# Shaping a nanobody against a hotdog fold thioesterase

The target was a hotdog fold thioesterase from Actinomycetota: MQEILSSSFGEGVPIVDEVTSDGVTVRYLVNERNARPGGTLSGPTMMMLADTAAWVAIMSRVGPELLAVTTSLTINFLRKPSISDLVAEATLDKLGRKLGVVSVRLYSSDTRDLVATSSVTYARPS

The starting nanobody, numbered sequentially along its chain: QVQLQESGGGLVQAGGSLRLSCAASGSSFSFLIMGWYRQAPGKQRELVAAIFIAGIAYYANSVKGRFTISRDNAANTVYLQMNSLKPEDTAVYYCNVNLRVHFGSNDNYWGQGTQVTVSS

Computed backbone of the complex, before any changes:
Amino acid sequence: MQEILSSSFGEGVPIVDEVTSDGVTVRYLVNERNARPGGTLSGPTMMMLADTAAWVAIMSRVGPELLAVTTSLTINFLRKPSISDLVAEATLDKLGRKLGVVSVRLYSSDTRDLVATSSVTYARPS
Amino acid sequence: QVQLQESGGGLVQAGGSLRLSCAASGSSFSFLIMGWYRQAPGKQRELVAAIFIAGIAYYANSVKGRFTISRDNAANTVYLQMNSLKPEDTAVYYCNVNLRVHFGSNDNYWGQGTQVTVSS
Repeated sequence: MQEILSSSFGEGVPIVDEVTSDGVTVRYLVNERNARPGGTLSGPTMMMLADTAAWVAIMSRVGPELLAVTTSLTINFLRKPSISDLVAEATLDKLGRKLGVVSVRLYSSDTRDLVATSSVTYARPS
Repeated sequence: QVQLQESGGGLVQAGGSLRLSCAASGSSFSFLIMGWYRQAPGKQRELVAAIFIAGIAYYANSVKGRFTISRDNAANTVYLQMNSLKPEDTAVYYCNVNLRVHFGSNDNYWGQGTQVTVSS
């Protein structure tokens, strides 16, 4: 029996393509199931990917922080993504004792079009 | 509800090896981080190793080079291969998984723990 009800969020598995001292590149796979309207290519899903990329960028430096949370996310949707994998390039702007600030740029992999930009602030536990 | 089933603990001589497993069920979401923590009597719970969904692993300094963490995403299972065990590795080992099911959330789930005892 095929799953009829699919989440519009969180179904994909991001692949970490690169980790540097300044950030990470993650790729979110798009397949037939998650390319539907309201799926991986939707605005809410792009916000989730930006949040996840920022989280990976911070956790790749400090390890898992069980109580850390996102406190703000700002996103600009610039262009409708193509039906292809989404690439999130996260740059760590600040990693302080209490706050992490990450810039994220989202691209369609096939066109390399910039489809969204985001700024994510992450609260670190004391 | 996420449920975690740990296995593989036990008694082993110093220099020996153990492999811990933890299978997770009860969620349709992929776990972003799976990991192992340990707690010795009278001590605080500490991170041993963690692995991201994409395979990036972190290790406590005390276990680097001796322990290897891995995961099977299709089975939602995390493993800890513990080699060259020392008496100071004696502790209860807890599986931990992390989900982000809502924007900004950081939901952690814990197993009941499995005892590892390393005799000299």

All structures and effects described here came from computation, and none from experiment.

## The binder's three loops

Round 1 made the swaps I33N in CDR1 and F52P in CDR2. Against the target, this form was predicted to perform worse than the starting design, which remained the reference. Neither could be placed on the target with confidence, so no contacts explained the difference.

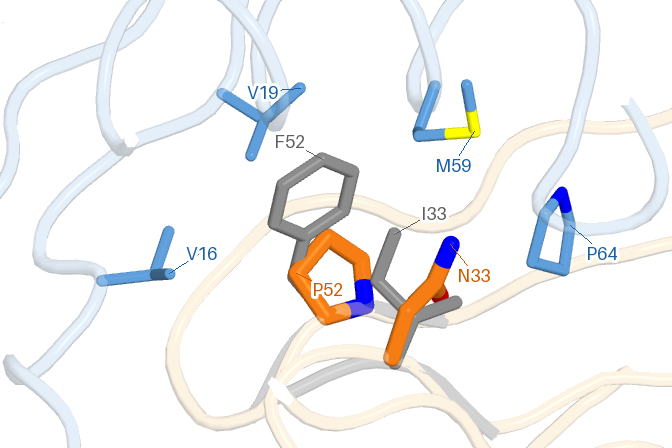
F52P and I33N near target V16, V19, M59 and P64, with the old binder laid onto the new pose, old side chains gray, new ones orange and target residues blue. Dashes in these pictures mark polar contacts in a single prediction; some don't hold up in repeat predictions, and the text doesn't count them.

Round 2 paired L32F in CDR1 with A54N in CDR2. Predicted binding was poorer than that of the reference, and both swaps were dropped. Again there was no reliable pose from which to judge the larger ring or the added amide.

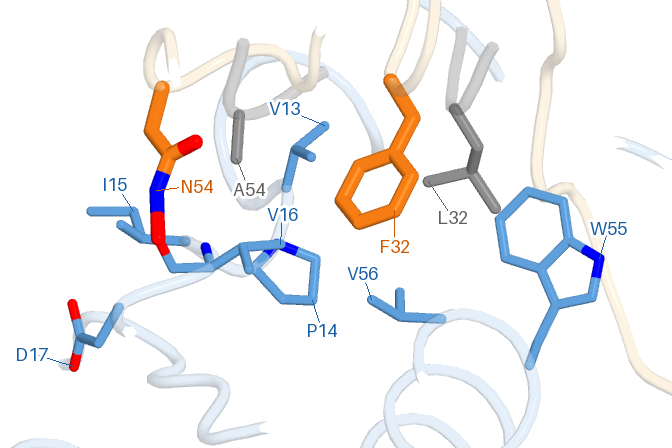
L32F and A54N with target V13, P14, V16 and W55.

Round 3 brought F29Y in CDR1 and L99Q in CDR3. The variant was expected to associate more readily and became the reference. A credible pose emerged, with binder Y29 against E11 in a target loop, while binder Q99 found no consistent partner. Tyrosine's hydroxyl may suit that polar spot, but the two swaps could not be credited separately.

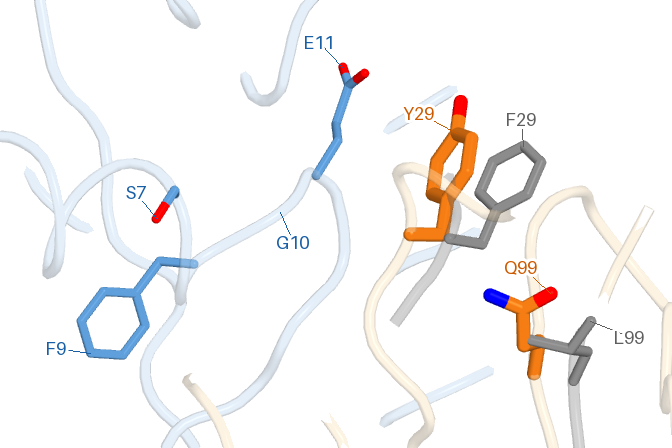
F29Y and L99Q with target S7, F9, G10 and E11.

Round 4 tried A54N with H102S in CDR3. The computed call was worse, and the reference stood. Binder A54 had rested on V16 in a target strand, and binder H102 had grazed M48 in a target helix. With both changed, the pose became uncertain, leaving no new contacts to interpret.

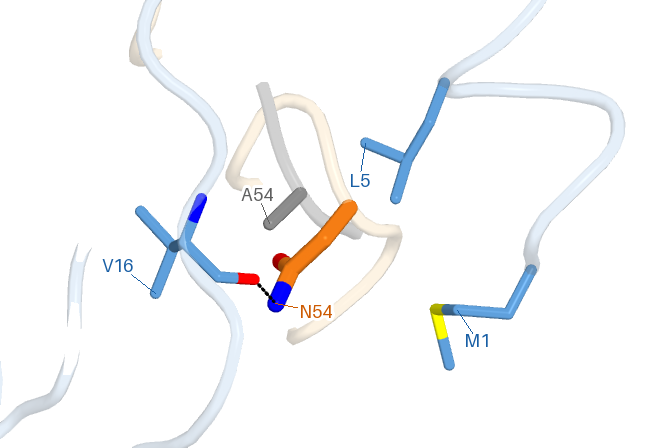
A54N with target M1, L5 and V16.

Round 5 combined I33L and A54L. These swaps seemed inconsequential for predicted binding and were not kept. Binder L33 held isoleucine's contact with target P64 and added target W55, while binder L54 stayed on target V16. However, the pose shifted: binder L32 left target P14, and the backbone of binder G104 lost its hydrogen bond to target D51. Gains and losses may have cancelled.

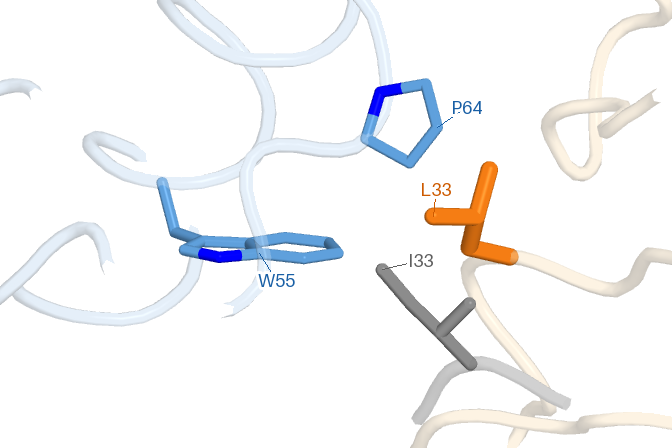
I33L with target W55 and P64.

Round 6 made S30A in CDR1, with I56L and Y58L in CDR2. This form was predicted to perform far worse than the reference and was discarded. Binder S30, I56 and Y58 had lain against target V13, V19 and G63, respectively, and the variant had no dependable pose. Removing two hydroxyls and a ring while reshaping an aliphatic side chain left several possible culprits.

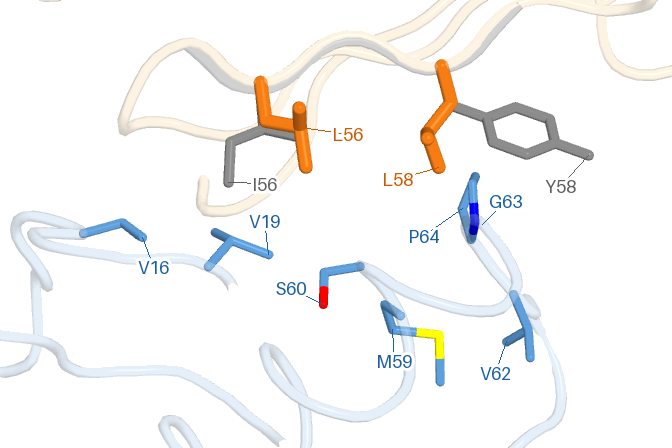
Y58L and I56L, laid onto the earlier design's pose, with target V19, M59, G63 and P64.

## The target's central helix and flanking loops

Round 7 introduced Y29D and, in CDR3, R100N. Modelled binding was far worse than the reference's, so neither was retained. Binder R100 had formed a salt bridge with target D51, lain against target W55 and hydrogen-bonded to target Y122. Asparagine lacks arginine's charge and reach, and aspartate at binder position 29 would put a negative charge near target E11. Either could explain why no convincing pose survived.

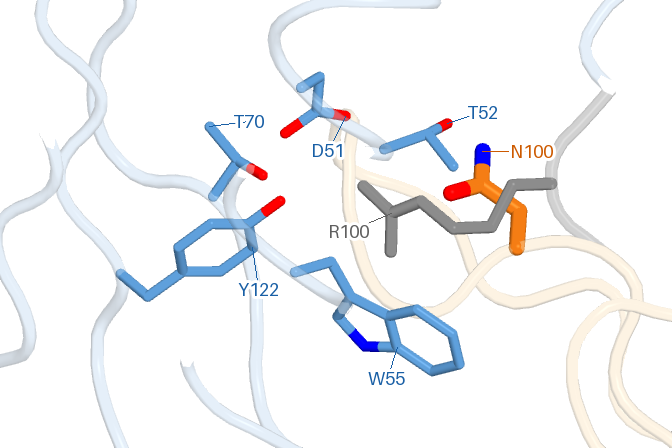
R100N, laid onto the earlier design's pose, with target D51, W55 and Y122.

Round 8 grouped L32A, I33F and, in CDR3, V101I. The variant was expected to associate less readily, and the reference was unchanged. Binder L32 had met target P14, binder I33 had met target P64, and binder V101 had only brushed target M48. Shrinking one CDR1 side chain while enlarging its neighbour may have spoiled the fit, though the new pose was too uncertain to tell.

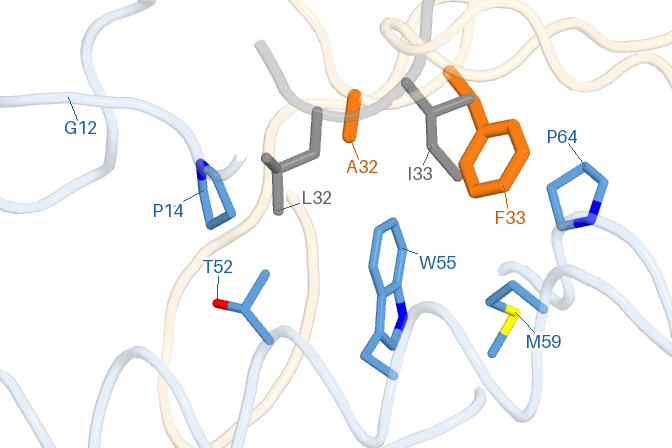
I33F and L32A with target P14, W55, M59 and P64.

Round 9 joined I33L to Y58H. The computed call was better, and this became the reference. Binder L33 again reached target W55 as well as P64. Where tyrosine had rested on target G63, binder H58 also lay against target S60 and R61 and hydrogen-bonded to the backbone of target M59 and S60. A small polar ring plausibly suits the exposed backbone at a helix end.

Elsewhere, binder S30 gained a hydrogen bond to the backbone of target G10, and binder F52 and I53 reached target W55 and F9, respectively. Binder L32 left target P14, and binder G104 and N106 lost hydrogen bonds to target D51 and L66. Comparison with round 5 pointed toward histidine, although A54L had been present there too.

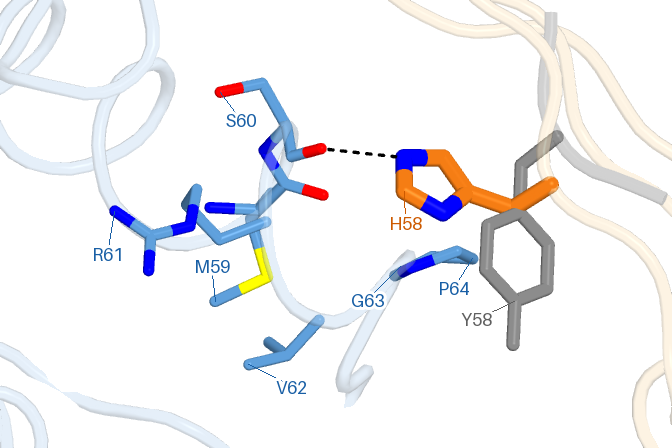
Y58H with target M59, S60, R61 and G63.

Round 10 tested F52M and R100H. The pair seemed unfavorable to predicted binding and was set aside. Binder M52 covered the same target residues as phenylalanine: W55, V56, M59 and S60. Binder H100 stayed on target W55, but offered target D51 a hydrogen bond in place of a salt bridge and lost the bonds to target T52 and Y122. Binder N98 also left target W55. As in round 7, a shorter, largely uncharged replacement for arginine was a likely cause, despite a new bond from the backbone of binder F103 to target D51.

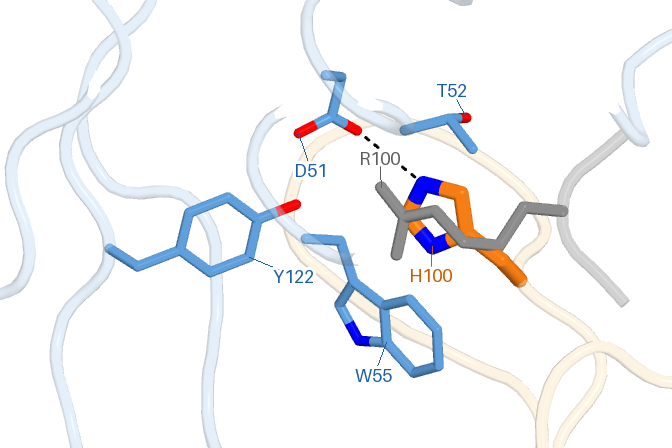
R100H with target D51, T52, W55 and Y122.

## CDR3 and the target's V16 strand

Round 11 combined A54N, H102S and, also in CDR3, N106S. This form was predicted to perform worse than the reference and was not adopted. Binder N54 kept alanine's contact with target V16 and added a hydrogen bond to its backbone. Both serines, like the residues they replaced, touched the target only lightly. Binder G104 regained its bond to target D51, but binder F103 left target M48, and binder S30 lost target G10 and V13. Those losses may have outweighed the new bonds.

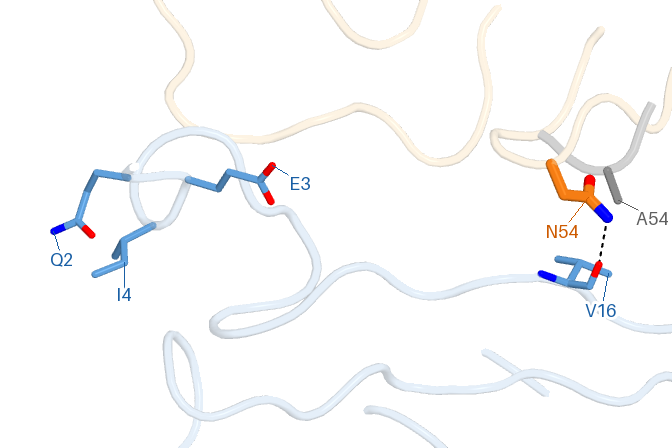
A54N with target Q2, E3, I4 and V16.

Round 12 made two CDR3 swaps, F103Y and N108E. Predicted binding fell below that of the reference, which stayed. Binder Y103 met the same target residues as phenylalanine (M47, M48, D51 and L73), and binder E108 sat more fully against target L66 than asparagine had. The contacts alone did not explain the decline, though burying a hydroxyl or a charge against mostly nonpolar groups can be costly.

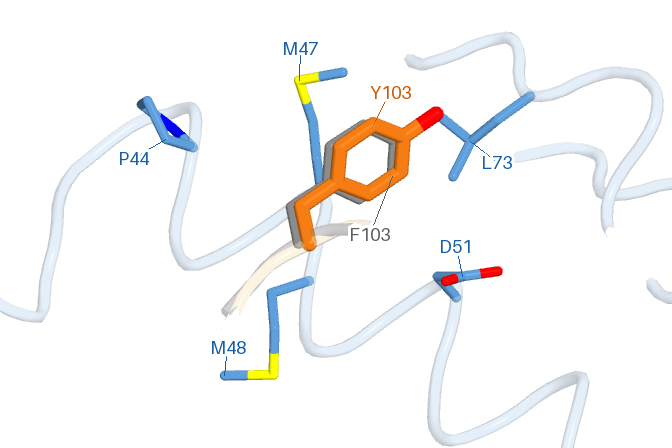
F103Y with target M47, M48, D51 and L73.

## CDR1 and CDR2 along the helix and strand

Round 13 brought together L32I, F52L and A54N. The variant was expected to associate far more readily and became the reference. Binder I32 added target V16 to leucine's contact with target W55. Binder L52 kept target V56 and M59 while giving up W55 and S60, and binder N54 again bonded to the backbone of target V16. Binder L33 gained target M59, while binder S30 eased off target V13.

Branched aliphatic side chains may have nested better between helix and strand. A54N had appeared in three poorer variants, so any benefit from it presumably depended on the accompanying swaps.

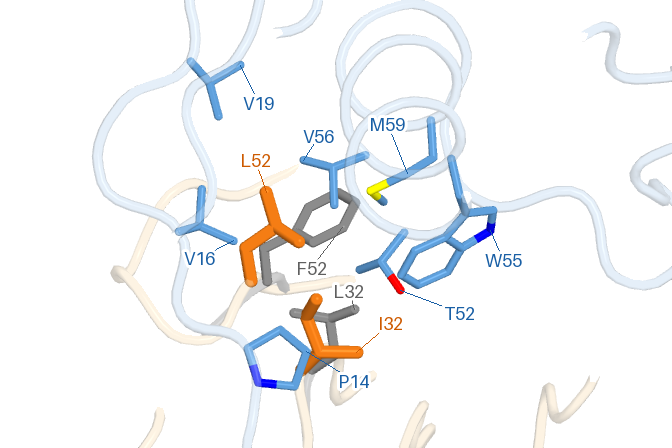
F52L and L32I with target V16, W55, V56 and M59.

Round 14 applied L52F with N98H and H102S in CDR3. The computed call was worse, and all three were dropped. Binder F52 held target V56 but traded target M59 for S60, and binder L33 lost M59 too. Binder H98 still lay on target W55, binder S102 still only skimmed target M48, and binder R100 gained a hydrogen bond to target T52. Lost packing on the methionine was a plausible cause, though H102S had now accompanied three declines.

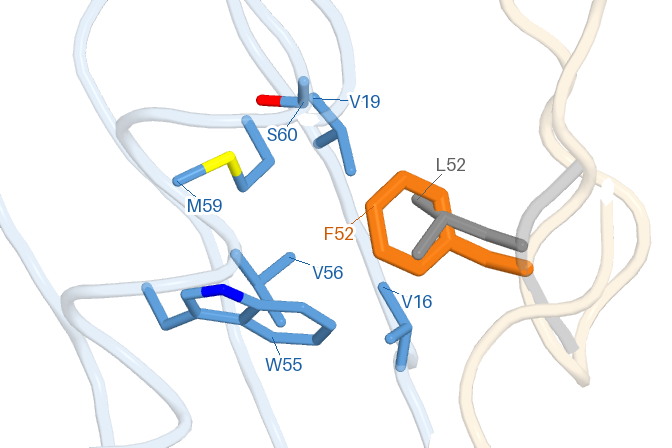
L52F with target W55, V56, M59 and S60.

Round 15 made S30Q and L33I in CDR1. The swaps seemed unfavorable to predicted binding, and the reference was kept. Binder I33 met target W55, M59 and P64, just as leucine had. Serine had lightly touched target F9, G10 and V13, whereas the longer binder Q30 reached target I15 and bonded to the backbone of target V16. Binder N54 lost its own bond there, suggesting that the two amides competed. New hydrogen bonds from binder H58 to target S60 and binder R100 to target T70 apparently did not compensate.

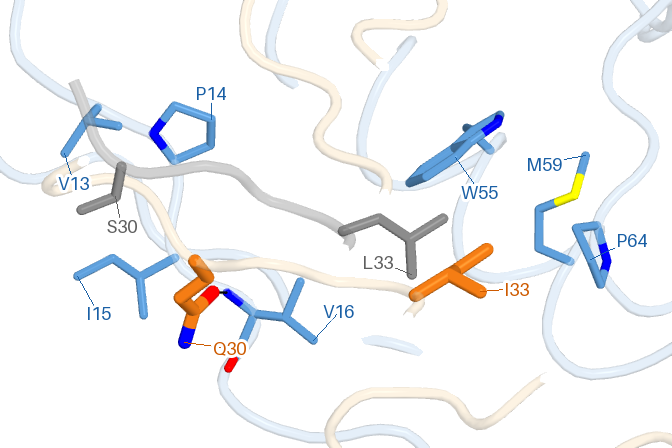
L33I and S30Q with target I15, V16, W55 and P64.

## The whole interface

The best design came from round 13 and carried F29Y, L32I, L33 in place of isoleucine, F52L, A54N, Y58H and L99Q. It was predicted to bind far better than the start, with moderate confidence in the modelled interface.

Its sequence: QVQLQESGGGLVQAGGSLRLSCAASGSSYSFILMGWYRQAPGKQRELVAAILINGIAHYANSVKGRFTISRDNAANTVYLQMNSLKPEDTAVYYCNVNQRVHFGSNDNYWGQGTQVTVSS

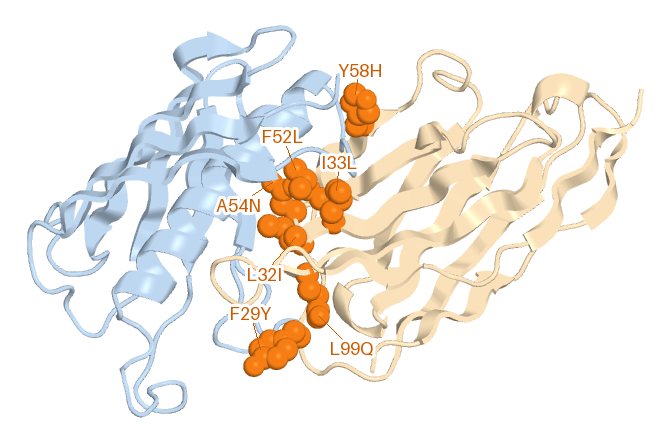
The whole final complex, with the target pale blue, the binder pale orange and side chains that differ from the start as orange spheres.

The predictions favored a largely hydrophobic surface with a few well-placed polar groups, although no swap was tested alone. On the target's helix, they favored arginine at binder position 100, pairing with target D51, lying on W55 and bonding to Y122. Beside it, they favored phenylalanine at binder position 103, against target M47, M48 and L73. Aliphatic binder residues I32, L33 and L52 together covered target V16, W55, V56, M59 and P64.

Along the target's strand, binder I53 and I56 supplied nonpolar contacts to target I15, V16 and V19, and an amide at binder position 54 reached the V16 backbone. At the margins, the predictions favored binder Y29, finally against target V13, and binder H58, finally against target V62 and G63. Binder framework residues Y37, L47 and W110 covered target P64 and L66.

Predicted binding was poorer in variants that shortened binder R100, put an acid at binder position 29 or 108, added a hydroxyl to binder F103, replaced binder S30 or H102, or restored a ring at binder position 52. These were the changes to avoid, bearing in mind that each came with other swaps.